Interviewer: The binder covers a mostly helical surface near the C-terminus of Rcp1, a response regulator from Legionellaceae.

The target sequence is: MTTQVDILYVEDDDVDIETMQREFTKMNKAVDIAIAKNGKQALDMLYGRHGKNKIKPNVILLDLNMPQMNGIDFLKKLRKGFDFGDIKVFVLTSAYTSEEKLITRDLHVSGCIIKPLQYTDALNILWCASASEEMSKLFFMQ

The starting minibinder is: SLLSRIKRYALELYDLQGEFFSARSAKAKEKALKKAEKAYKKYKKLYKKNPNYEPAKIVYNLAKELYENMKLA

How do the two meet?

Designer: The binder's first and third helices lie across a largely hydrophobic stretch of the target that includes L123, W127, M135 and L138. All structures and binding effects here are computed predictions rather than laboratory measurements. Each variant is made from, and compared with, the best design so far, called the incumbent.

Interviewer: Describe what L62V does to predicted binding.

Designer: Decline, and a large one. Binder L62, on the third helix, rests against target A131 and E134, while its backbone hydrogen-bonds to target W127. With valine, no reliable binding arrangement emerges. The shorter, beta-branched side chain may both fill the space poorly and suit the helix less.

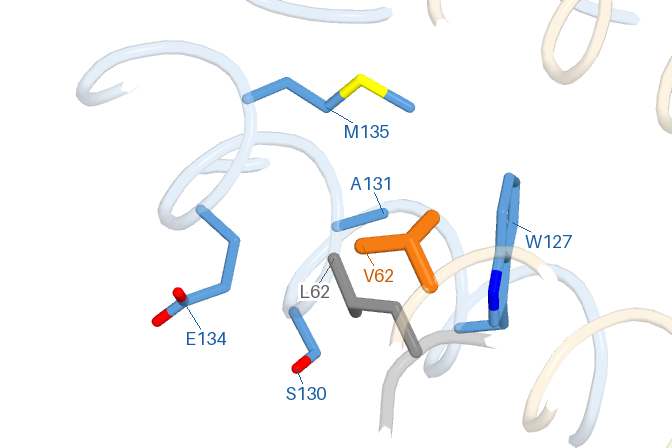
L62V, with the old side chain gray, the new one orange, and target W127, A131 and E134 among the residues in blue. Each close-up shows one of several predicted models, with close polar atoms joined by dashes; some don't hold up in repeat predictions, and the text doesn't count them.

Interviewer: Is P55W good or bad news for binding?

Designer: Very bad news, as predicted. Binder P55, early in the third helix, touches target L138 and M141, whereas the tryptophan variant cannot be placed with confidence. Its bulky rings probably need more room than this spot offers.

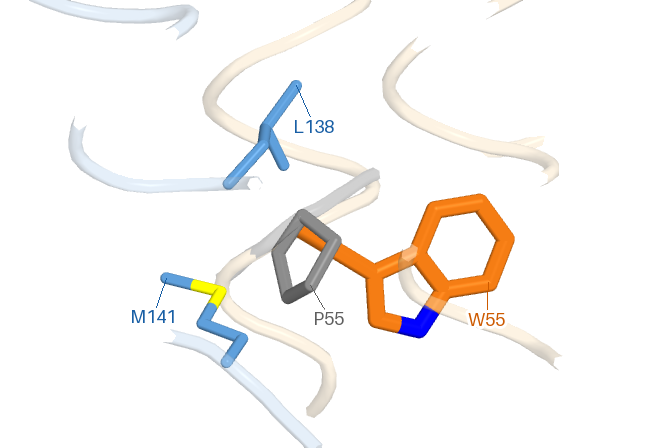
P55W overlaid on the earlier pose, beside target L138 and M141.

Interviewer: Summarise the effect of L13G.

Designer: Greatly reduced binding in the model. Binder L13, on the first helix, lies against target W127, and glycine leaves no convincing complex. Losing hydrophobic cover for that ring, loosening the helix, or both could be responsible.

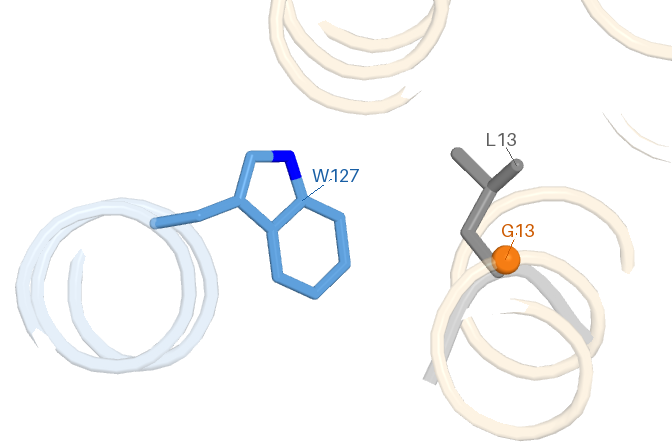
L13G overlaid on the earlier pose, beside target W127.

Interviewer: Does the F21K variant bind more tightly than the incumbent?

Designer: No, it is predicted to bind far less tightly. Binder F21, further along the first helix, meets target N124. With lysine, the binding geometry becomes uncertain. Although asparagine is polar, a broad ring seems to cover this area better than a flexible, charged chain.

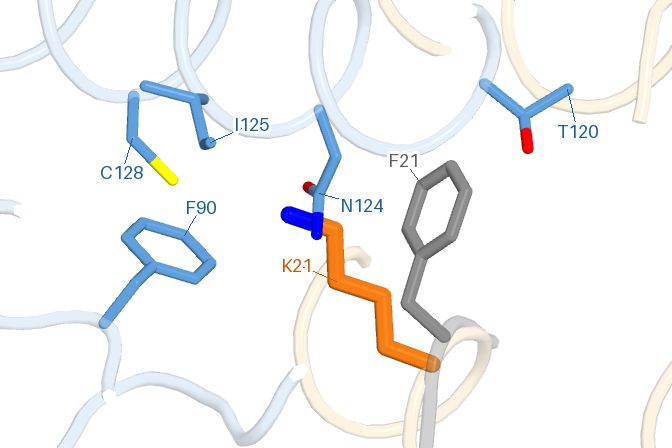
F21K overlaid on the earlier pose, near target F90, N124 and C128.

Interviewer: Give me a verdict on the predicted effect of N69L.

Designer: Improvement. Binder N69, late in the third helix, touches target L123. Leucine keeps that contact and also reaches target N124, plausibly giving the nonpolar L123 a more compatible neighbour. This variant replaces the starting design as the incumbent.

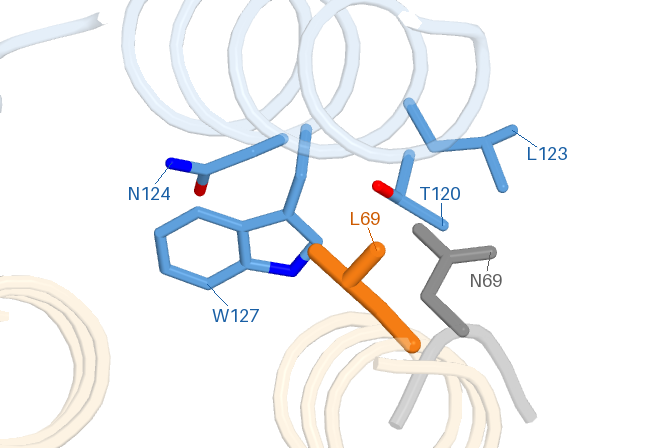
N69L near target L123, N124 and W127.

Interviewer: What sort of news is Q17R?

Designer: Good news for predicted binding. Binder Q17, on the first helix, hydrogen-bonds to target N124 and leans on W127 and C128. Arginine preserves all that and extends to target S110, hydrogen-bonding to its backbone. Binder L62 also settles against W127. Longer reach with a hydrogen-bond donor at the tip probably explains the gain, and Q17R is carried forward.

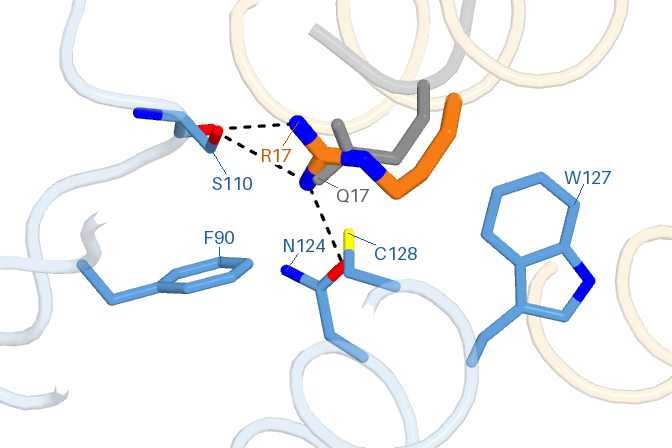
Q17R near target S110, N124, W127 and C128.

Interviewer: Sum up what R17S does.

Designer: It sharply reduces modelled binding. Serine retains the hydrogen bond to target N124 and the contact with W127, but loses S110 and C128. Binder L62 also loses its packing against W127. Bonding to N124 is apparently insufficient without a longer side chain.

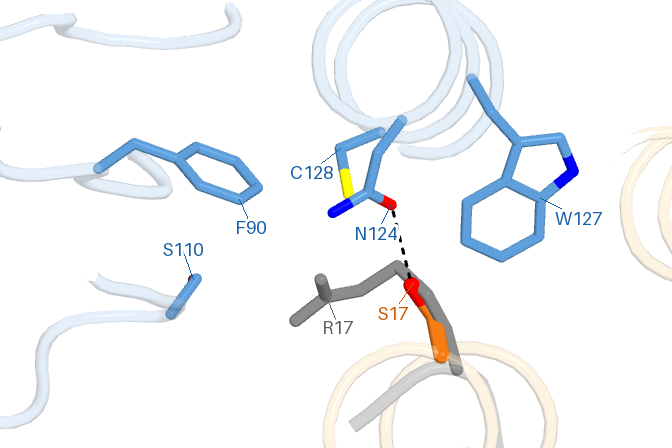
R17S near target S110, N124, W127 and C128.

Interviewer: Does A10S give tighter binding than the incumbent?

Designer: No, predicted binding is about as tight. At this first-helix position, alanine and serine both touch target M135. Either small side chain seems to fit, and alanine stays.

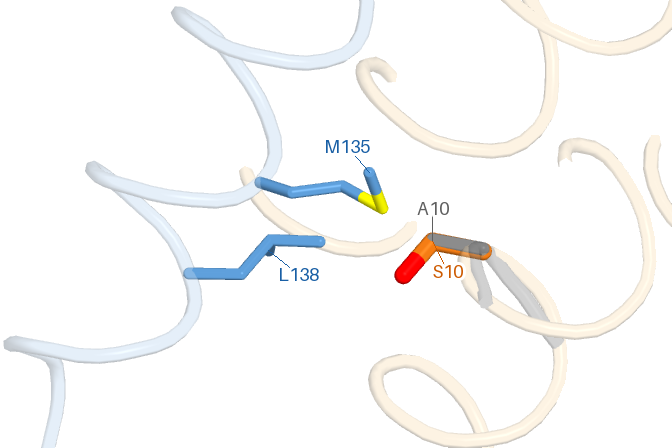
A10S beside target M135 and L138.

Interviewer: What is expected of binding with L62A?

Designer: Decline. The backbone hydrogen bond to target W127 survives, but leucine's packing against W127, A131 and E134 disappears. Binder L69 also loses target L123 and N124, although the first helix picks up contacts, including A10 with target F139. Alanine probably leaves a gap that these adjustments cannot offset.

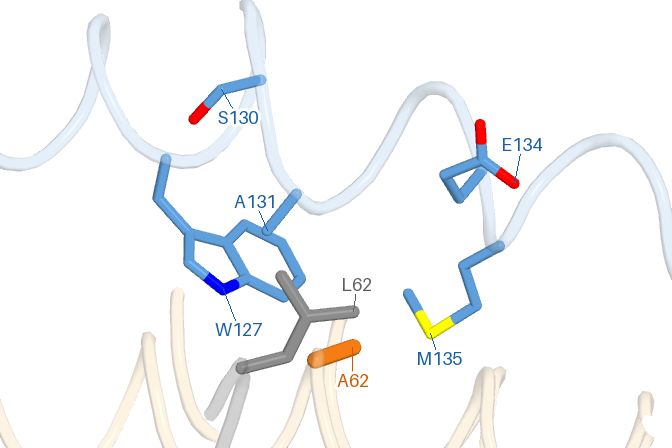
L62A near target W127, A131 and E134.

Interviewer: Is R17F good or bad news?

Designer: Very bad news for computed binding. Phenylalanine touches target F90, N124, W127 and C128, but cannot form arginine's hydrogen bonds to S110 and N124. Binder L62 again loses its packing against W127. Together with the serine result, this suggests that the position needs both reach and hydrogen bonding.

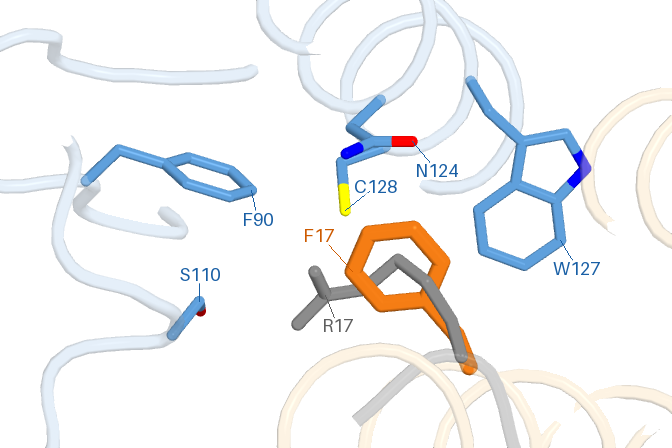
R17F near target F90, S110, N124 and W127.

Interviewer: Summarise the binding consequence of Y14L.

Designer: Essentially unaltered binding is predicted. In the incumbent, binder Y14 on the first helix contacts target K88 and W127. Leucine keeps W127 and trades K88 for M135, perhaps an even exchange. Tyrosine remains.

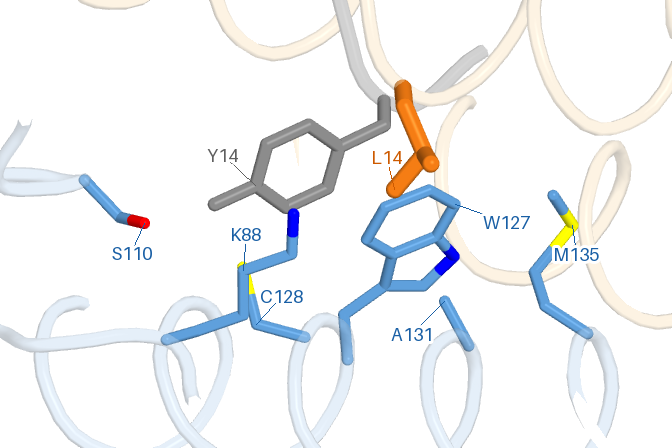
Y14L near target K88, W127 and M135.

Interviewer: Does the L72S variant hold the target more tightly?

Designer: No, about equally tightly in the model. Binder L72, near the end of the third helix, only grazes target T120 and L123, as does serine. There seems to be little interaction to lose, and the change is set aside.

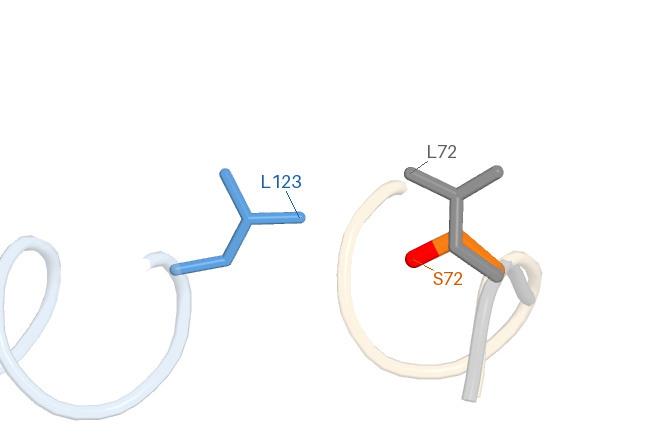
L72S beside target L123.

Interviewer: Describe the predicted effect of L69F.

Designer: Improvement. Leucine contacts target L123 and N124, while phenylalanine spans L123, L126 and W127, a hydrophobic patch that probably suits its larger ring. Elsewhere, binder R17 gains packing against target N124, binder F21 meets target L123, and binder E65 forms a salt bridge with target K29. These may contribute too. The variant becomes the incumbent.

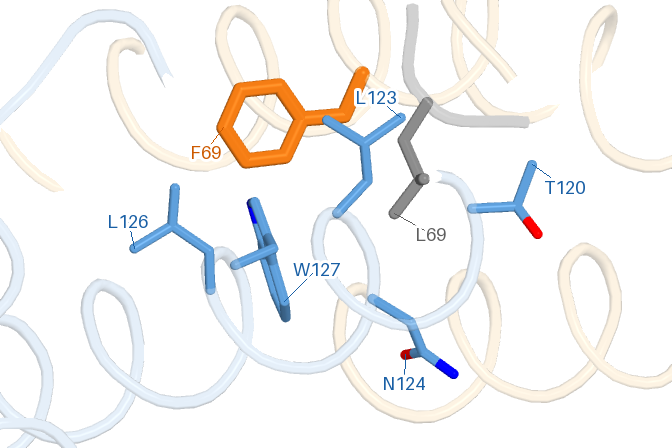
L69F near target L123, N124, L126 and W127.

Interviewer: Is Y14N good or bad news for binding?

Designer: Neither, according to the prediction. Binder Y14 now touches target K88, W127 and A131 and hydrogen-bonds to the backbone of S132. Asparagine merely brushes W127 and C128. The contacts do not explain why that loss costs so little. The incumbent keeps tyrosine.

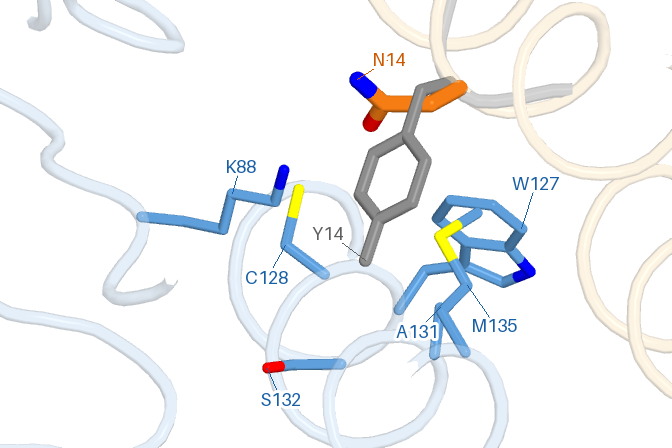
Y14N near target K88, W127, C128 and S132.

Interviewer: Sum up the consequence of L62Y.

Designer: Much weaker predicted binding. Tyrosine contacts target W127, S132 and M135, giving up A131, E134 and the backbone hydrogen bond. The binder shifts, so that its L13 and Y14 leave target W127 while its A10 and Y14 meet target F139. Tyrosine is probably too large for the space leucine occupies.

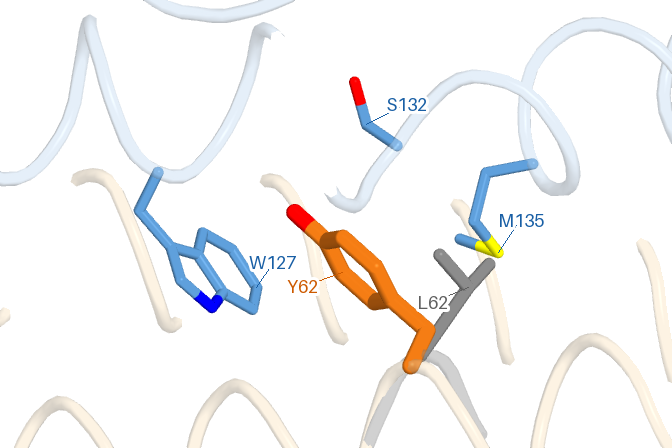
L62Y with the old binder overlaid on the new pose, near target W127, S132 and M135.

Interviewer: Does K57E make binding tighter than the incumbent's?

Designer: No, expected binding is about the same. Neither lysine nor glutamate at this third-helix position makes a persistent target contact, which may be why reversing the charge matters little. Lysine stays.

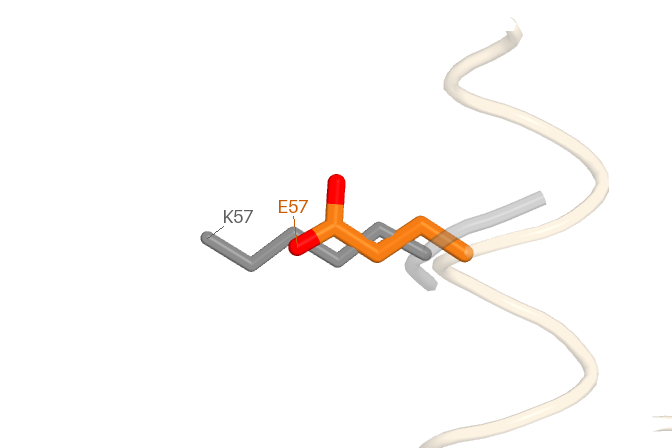
K57E, with no target residue close enough to be drawn.

Interviewer: Which design is best overall?

Designer: The one carrying Q17R+N69F, with position 69 reached by way of leucine. It is predicted to bind far better than the start, and its interface is modelled with confidence.

Its sequence is: SLLSRIKRYALELYDLRGEFFSARSAKAKEKALKKAEKAYKKYKKLYKKNPNYEPAKIVYNLAKELYEFMKLA

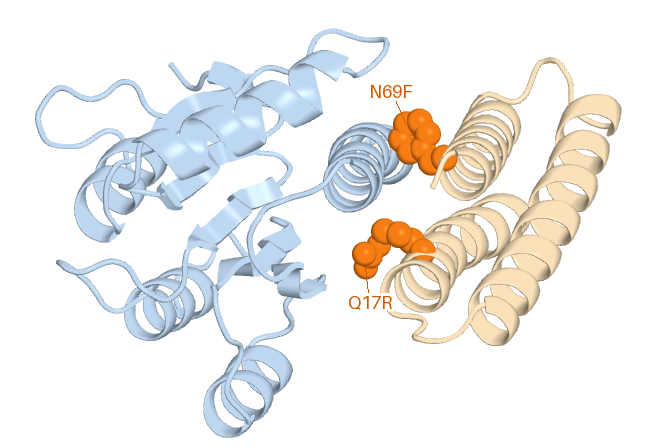
The final complex, with the target pale blue, the binder pale orange and the side chains changed by Q17R+N69F as orange spheres.

Interviewer: What does this target want from a binder?

Designer: The predictions favor hydrophobic cover around target W127 and L123, supplied by leucine at binder positions 13 and 62 and phenylalanine at 21 and 69. Fit looks especially strict at 62, where alanine, valine and tyrosine all do worse. At binder position 17 they favor a long hydrogen-bond donor, with arginine reaching both target N124 and the S110 backbone. At 55, compact proline suits target L138 and M141.

They argue against glycine at binder position 13, serine or phenylalanine at 17, lysine at 21 and tryptophan at 55. Binder positions 10, 14, 57 and 72 tolerate the changes tried, with no clear predicted gain.